Side-chain edits in a nanobody designed against a DUF2442 domain-containing protein

The target was a bacterial DUF2442 domain-containing protein, with the sequence: MLLEVVSANYLGAYKAFLTFNNGYQATVDLHDTVFHDPRIIFRPLRQPEYFKQFTVKLNTMCWENEADFAPEFLYDLALQQNGQMESGLKQAA

The starting nanobody, numbered sequentially rather than by an antibody scheme, was: QVQLVESGGRLVQTGGSLRLSCAASGDTSNILNNGWFRQAPGKEREFVAAILVRSGSTYYADSVAGRFTISRDNAKNTVALQMNSLKPEDTAIYYCAALVWLSSGTVEYYWGQGTQVTVSS

Backbone model:
């Protein structure tokens, strides 16, 4: 099964609540990702009002300027970030 | 397949509290999470809070974190949103939501009709 983002909701401060097609749901913090990537396509995302306008398109988070992230990248980042908050535990249902 | 009915929306003063309730009925066995969204006039619907059915973990938009609390009564299939320290910017129609795992292997949101919350200054 190809990994897909099926729902994404903005939480504020460059954070999103994601649901993946395998049932995993978690917060991802994209601040450092957006501010540390030098590519020009990501510069508008450094403005919070632009960043929050992401939608789910082509099975992932996508912005109007066609910036996106691979679902696998978002999944791995979410696991890393939530594992630290949950003592590194990741349990599939 | 899932029906959601919100209640409890009303006019309150700034700084006040309000509790919203949502009753779920129908085929509720595959609900992954329950949530609340809101929509102010002229704005897009925005996420407020979610609670995962299996783990009980909760998630909040930053704009409401620390002021709102989502809870779920699994036996009654009800979801509540306790809203404290209300501000005029919390004025919106509040929608109960359920994210449901479908037999096709995909997910779908089901929505209630909404309940109006108005916070006067």
């Amino acid at each position: 099964m190809l990994l897909e983002v099926v729902s994404a909701n903005y939480l504020g401060a460059y954070k999103a609540f994601l649901t993946f097609n395998n049932g995993y749901q978690a917060t991802v913090d994209l601040h450092d990702t957006v501010f540390h990537d030098p590519r020009i396509i990501f510069r508008p995302l450094r403005q919070p009002e632009y960043f929050k306008q992401f939608t789910v398109k082509l099975n992932t988070m996508c912005w109007e300027n066609e910036a996106d992230f691979a679902p696998e990248f978002l999944y791995d980042l979410a696991l890393q970030q939530n594992g630290q908050m949950e003592s590194g535990l990741k349990q599939a249902a | 397949q899932v029906q959601l009915v919100e209640s409890g929306g009303r006019l309150v003063q700034t700084g006040g509290s309000l509790r919203l309730s949502c009753a779920a009925s129908g085929d509720t066995s595959n609900i992954l999470n329950n949530g609340w969204f809101r929509q102010a006039p002229g704005k897009e619907r925005e996420f407020v809070a979610a609670i995962l059915v299996r783990s009980g973990s909760t998630y909040y938009a930053d704009s409401v974190a620390g002021r709102f609390t989502i809870s779920r009564d699994n036996a009654k299939n009800t979801v509540a949103l306790q809203m404290n320290s209300l501000k005029p910017e919390d004025t919106a129609i509040y929608y109960c939501a359920a994210l449901v795992w479908l037999s096709s292997g995909t997910v779908e949101y089901y929505w209630g009709q909404g309940t109006q919350v108005t916070v006067s200054s």

All structures and effects on binding were computed predictions, not measurements.

The first trial changed binder leucine 52 to phenylalanine in CDR2, where the leucine rested against target Phe17 and Gln25. The prediction was a large reduction in binding. The variant could not be placed reliably on the target, possibly because a rigid ring needed more room than this site offered.

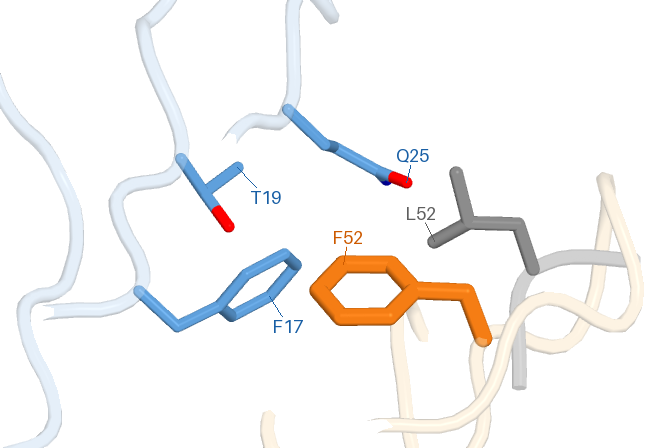
Leucine 52 to phenylalanine, with the old side chain in gray, the new one in orange, and target Phe17, Thr19 and Gln25 in blue. These views use one predicted model apiece and draw its polar contacts as dashes; the description keeps to bonds found in a majority of the models.

The second trial changed binder tyrosine 109 to asparagine in CDR3. The tyrosine formed hydrogen bonds with target Ser7 and Asn9. The edit badly hurt predicted binding, and no dependable complex emerged. Asparagine can also form hydrogen bonds, but it probably lacked the reach and packing surface of the ring.

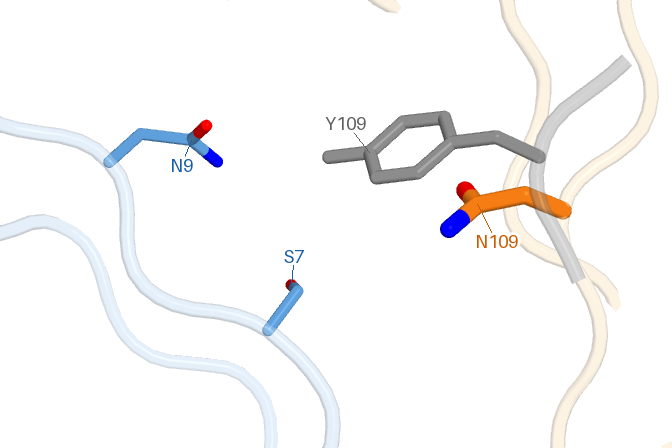
Tyrosine 109 to asparagine, beside target Ser7 and Asn9.

The third trial combined two binder edits, tyrosine 59 to valine in CDR2 and tyrosine 109 to phenylalanine. Tyr59 lay against target Phe17, while Tyr109 bonded to target Ser7 and Asn9. Predicted affinity was roughly maintained, and neither edit was kept. Val59 contacted target Leu11 and Phe17, Phe109 leaned on target Ser7, and binder Asn33 settled against target Gln25. The ring at 109 may therefore have mattered more than its hydroxyl, although one edit could have offset the other.

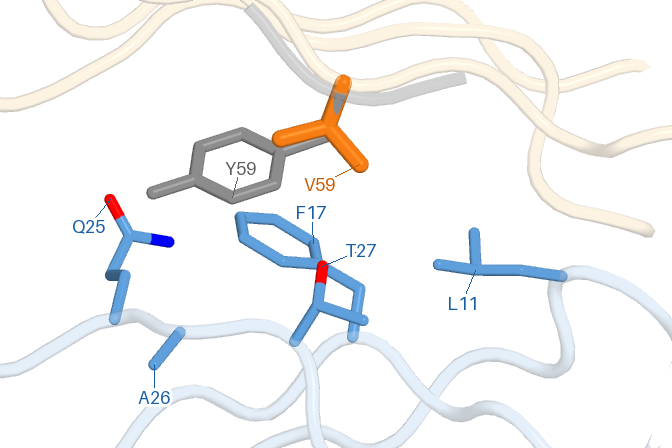
Tyrosine 59 to valine, with target Leu11, Phe17 and Gln25 to Thr27.

The fourth trial changed binder asparagine 33 to aspartate in CDR1 and arginine 54 to lysine in CDR2. Asn33 grazed target Phe17 and Gln25, and Arg54 had no consistent partner. The pair greatly worsened expected binding. No reliable arrangement was found, and this trial could not separate the two effects.

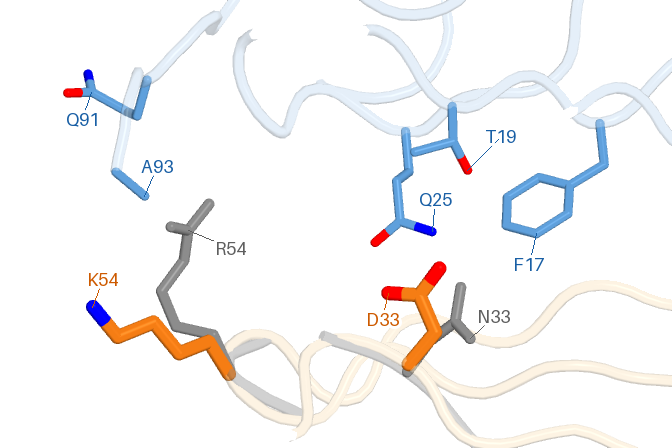
Asparagine 33 to aspartate and arginine 54 to lysine, overlaid on the earlier pose with target Phe17, Thr19, Gln25, Gln91 and Ala93.

The fifth trial changed binder leucine 99 to proline in CDR3, where the leucine contacted target Thr19. Once the edit was made, the modelled interaction was about as strong as in the running best, which was retained. Pro99 only brushed target Gln25. Binder Leu32 gained contact with target Gly23, and both its backbone and binder Asn33 formed hydrogen bonds to target Gln25. However, binder Asp62 lost its backbone hydrogen bond to target Leu11 and its salt bridge to target Lys15, and binder Trp101 left target Asn21. These gains and losses plausibly cancelled.

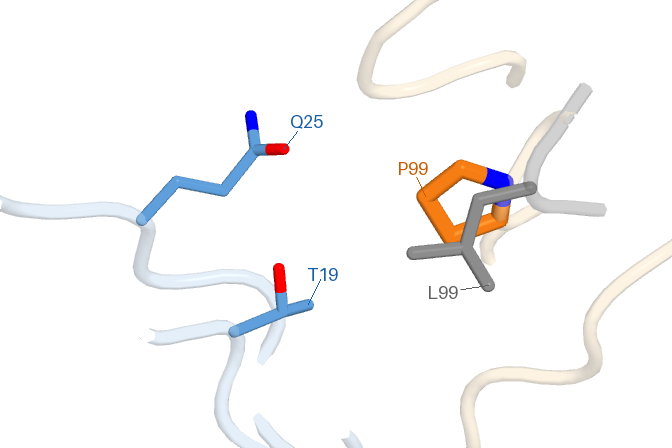
Leucine 99 to proline, near target Thr19 and Gln25.

The sixth trial changed binder leucine 32 to arginine in CDR1, where the leucine lightly touched target Gln25. Binding was predicted to fall sharply. A long, charged side chain may have been hard to accommodate, but there was no trustworthy complex to show why.

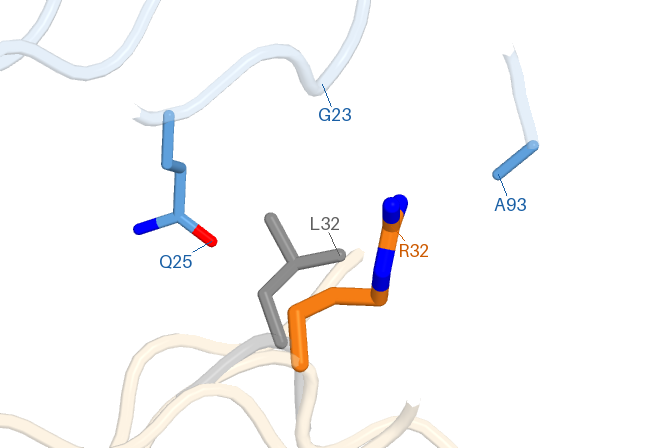
Leucine 32 to arginine, overlaid on the earlier pose with target Gly23, Gln25 and Ala93.

The seventh trial changed binder tryptophan 101 to serine in CDR3. The tryptophan covered target Asn21, a loop residue, along with Asn22 and Gly23. The edit made little difference to predicted binding and was not kept. Ser101 held no lasting contact, suggesting that the large ring had contributed little net benefit on this polar patch.

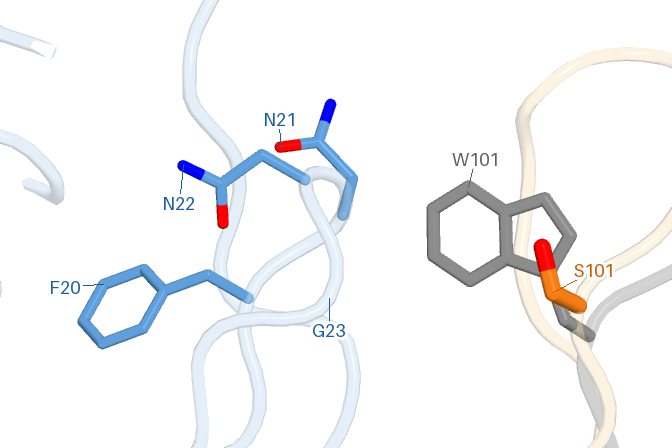
Tryptophan 101 to serine, with target Phe20 to Gly23.

The eighth trial changed binder leucine 52 to glutamine, at the contact with target Phe17 and Gln25. Predicted affinity worsened greatly, and the binder's placement became uncertain. Together with the phenylalanine result, this suggested that the site needed both the nonpolar character and the moderate size of leucine.

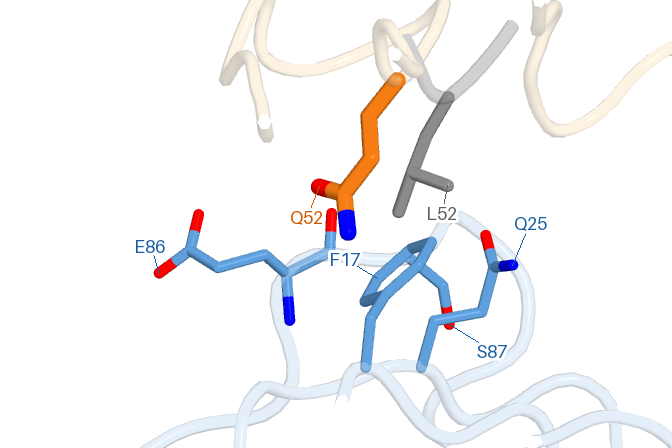
Leucine 52 to glutamine, with target Phe17, Gln25, Glu86 and Ser87.

The ninth trial changed binder valine 107 to alanine in CDR3, where the valine sat against target Val6. The edit greatly improved expected binding, and the variant replaced the starting design as the running best. Ala107 only skimmed target Val6, while binder Asn33 gained a hydrogen bond to target Gln25. Removing two methyl groups may have let the binder seat better against the target's strands.

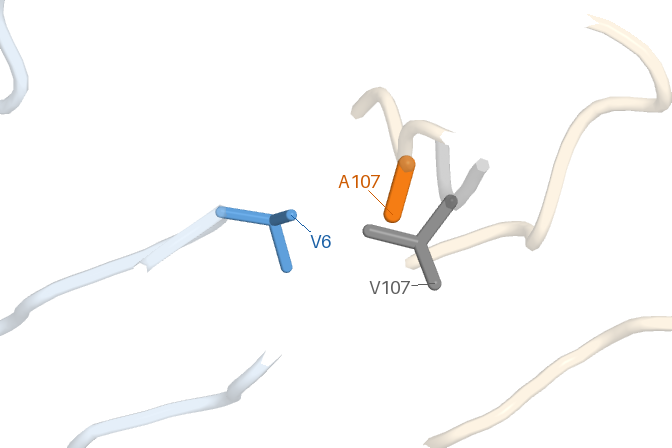
Valine 107 to alanine, beside target Val6.

The tenth trial changed binder asparagine 34 to aspartate, at a CDR1 position without a stable target contact. With this edit in place, the modelled interaction was strengthened, and Asp34 joined Ala107 in the running best. The aspartate had no stable partner on the target either, so the contacts did not explain the gain.

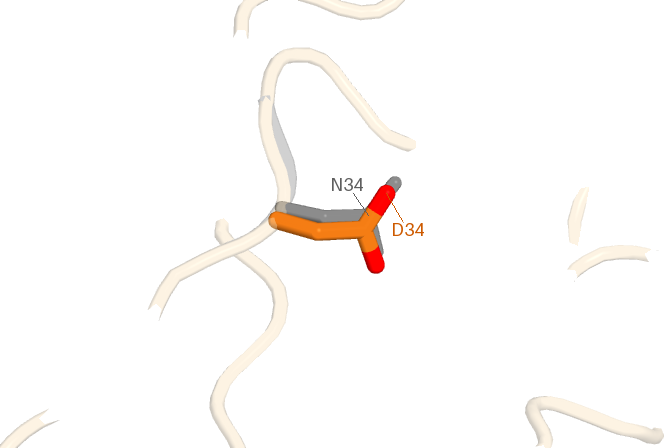
Asparagine 34 to aspartate, with no target residue near enough to be drawn.

The eleventh trial changed binder threonine 106 to tyrosine in CDR3, where the threonine made marginal contact with target Val6. The prediction was reduced binding, and the threonine stayed. Tyr106 found no regular contact with the target, so its ring may have added bulk without useful packing.

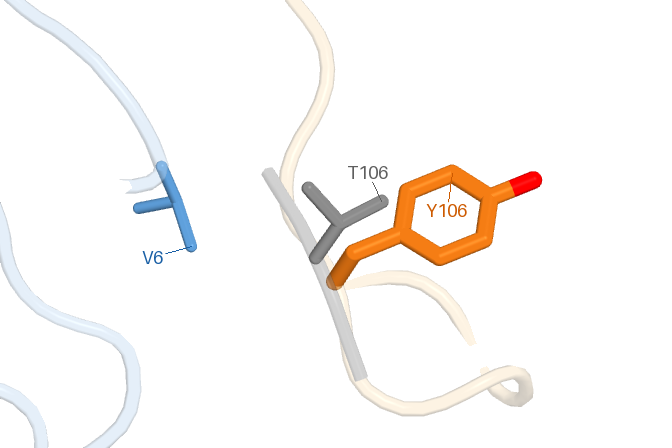
Threonine 106 to tyrosine, with target Val6.

The twelfth trial changed binder tryptophan 101 to phenylalanine and alanine 107 to valine. Trp101 lay on target Asn21, and Ala107 just reached target Val6. The pair hurt predicted binding severely and was dropped. Phe101 grazed target Asn21 to Gly23, Val107 again pressed on target Val6, and binder Tyr59 lost contact with target Ala26. The ninth trial made the restored valine a likely cause, although phenylalanine was not tested alone.

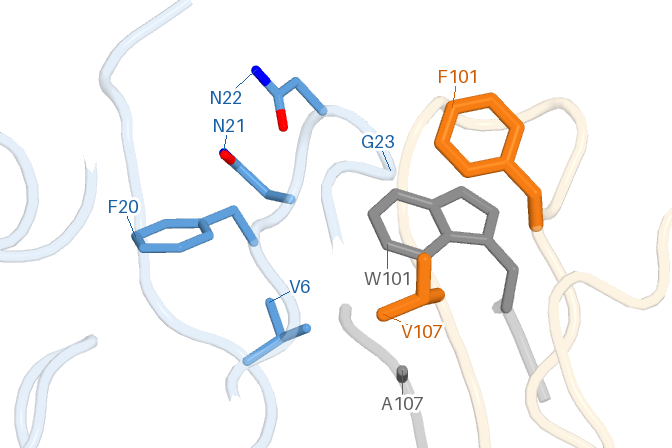
Tryptophan 101 to phenylalanine and alanine 107 to valine, with target Val6 and Phe20 to Gly23.

The thirteenth trial changed binder asparagine 33 to aspartate on its own. In the running best, Asn33 was hydrogen-bonded to target Gln25. Computed affinity worsened steeply, and no credible complex was obtained. Aspartate replaces a hydrogen-bond donor with a negative charge, and either change could have been costly here. This edit may also have sufficed for the loss in the fourth trial.

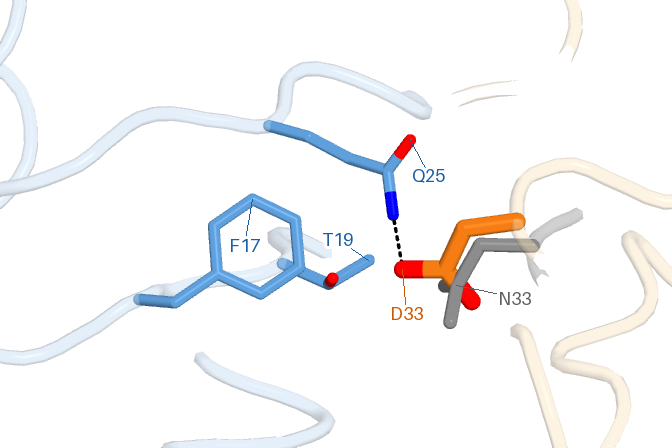
Asparagine 33 to aspartate, near target Phe17, Thr19 and Gln25.

The fourteenth trial changed binder tryptophan 101 to threonine and glycine 105 to leucine, both in CDR3. Trp101 rested on target Asn21, which Gly105 scarcely reached. Together the edits worsened expected binding, and neither was kept. Thr101 made no persistent contact, Leu105 met target Met1, and binder Tyr109 regained a hydrogen bond to target Ser7. Since serine had been tolerated at 101, losing the flexible glycine was a plausible cause, but this was not isolated.

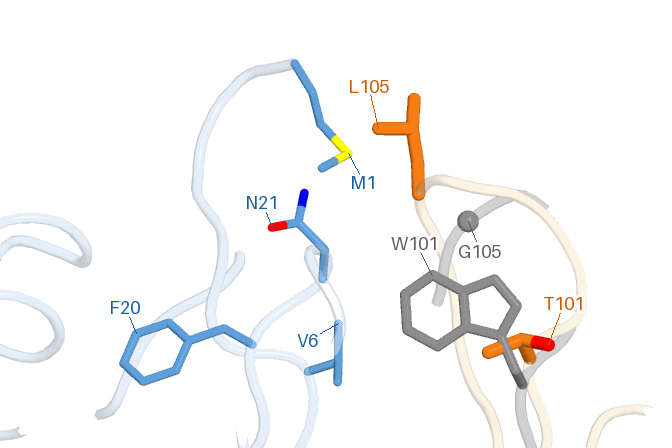
Tryptophan 101 to threonine and glycine 105 to leucine, with target Met1, Val6, Phe20 and Asn21.

The fifteenth trial changed binder serine 55 to glycine in CDR2 and tryptophan 101 to methionine. Ser55 had no settled target contact, while Trp101 lay on target Asn21. Once both edits were made, the modelled interaction was strengthened, and both entered the running best. Met101 kept the contact with target Asn21, and Gly55 remained without a partner. Hydrogen bonds appeared between the binder's Leu32 backbone and target Gln25, binder Tyr59 and the Gln25 backbone, and binder Tyr109 and target Ser7. Added flexibility in either loop may have allowed a closer fit, but neither edit could be credited alone.

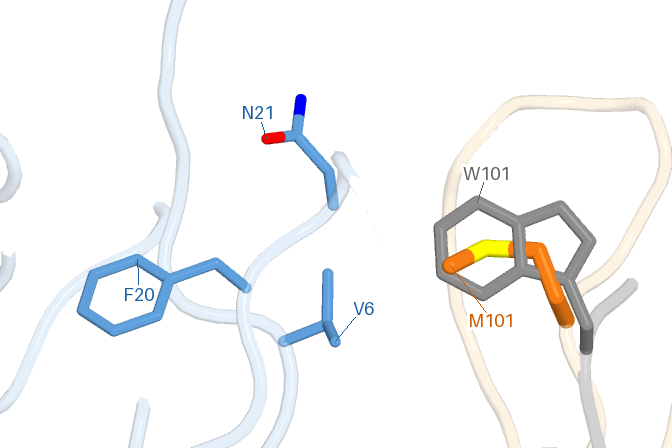
Tryptophan 101 to methionine, with target Val6, Phe20 and Asn21.

The sixteenth trial changed binder leucine 99 to phenylalanine, where the leucine now contacted target Ser7 and Thr19. The prediction was much weaker binding. Phe99 kept both contacts and added target Val6, but the binder's Leu32 backbone lost its hydrogen bond to target Gln25. The larger ring may have pushed CDR1 out of position.

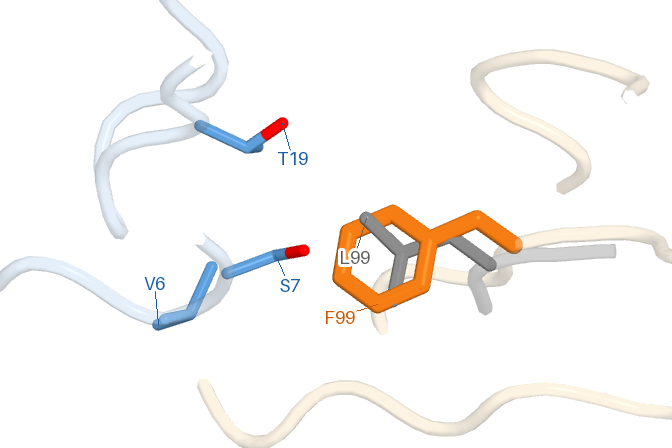
Leucine 99 to phenylalanine, with target Val6, Ser7 and Thr19.

The best design overall came from the fifteenth trial and carried asparagine 34 to aspartate, serine 55 to glycine, tryptophan 101 to methionine and valine 107 to alanine. Its interface was modelled with confidence, and it was predicted to bind far better than the starting design.

Its sequence was: QVQLVESGGRLVQTGGSLRLSCAASGDTSNILNDGWFRQAPGKEREFVAAILVRGGSTYYADSVAGRFTISRDNAKNTVALQMNSLKPEDTAIYYCAALVMLSSGTAEYYWGQGTQVTVSS

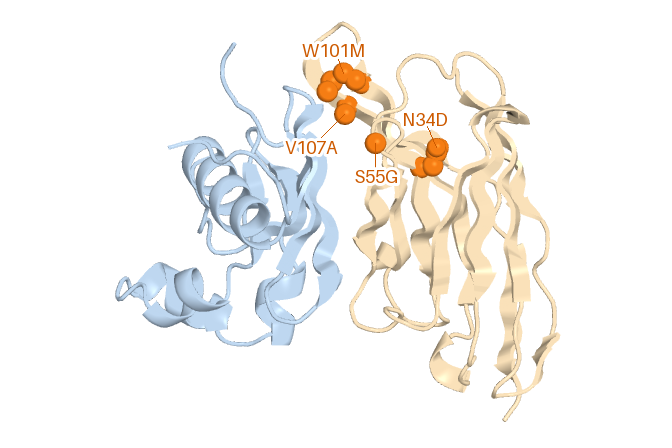
The final complex, with the target in pale blue, the binder in pale orange and the side chains that differ from the start as orange spheres.

Overall, the predictions favored a binder that covered target Phe17 with nonpolar and aromatic side chains (Phe47, Ala50, Leu52 and Tyr59) and offered hydrogen bonds to target Gln25 (the Leu32 backbone, Asn33 and Tyr59). The unedited framework also placed Phe37 on target Asn9 and bonded Asp62 to target Leu11 and Lys15. Among the binder positions tested, the predictions favored leucine at 32 and 52, a neutral amide at 33, an aromatic ring at 109 facing target Ser7 and Asn9, and a small side chain at 107 beside target Val6. They also favored aspartate at 34 and the pairing of Gly55 with Met101. They disfavored arginine at 32, aspartate at 33, glutamine at 52, asparagine at 109, and aromatic bulk at 52, 99 or 106.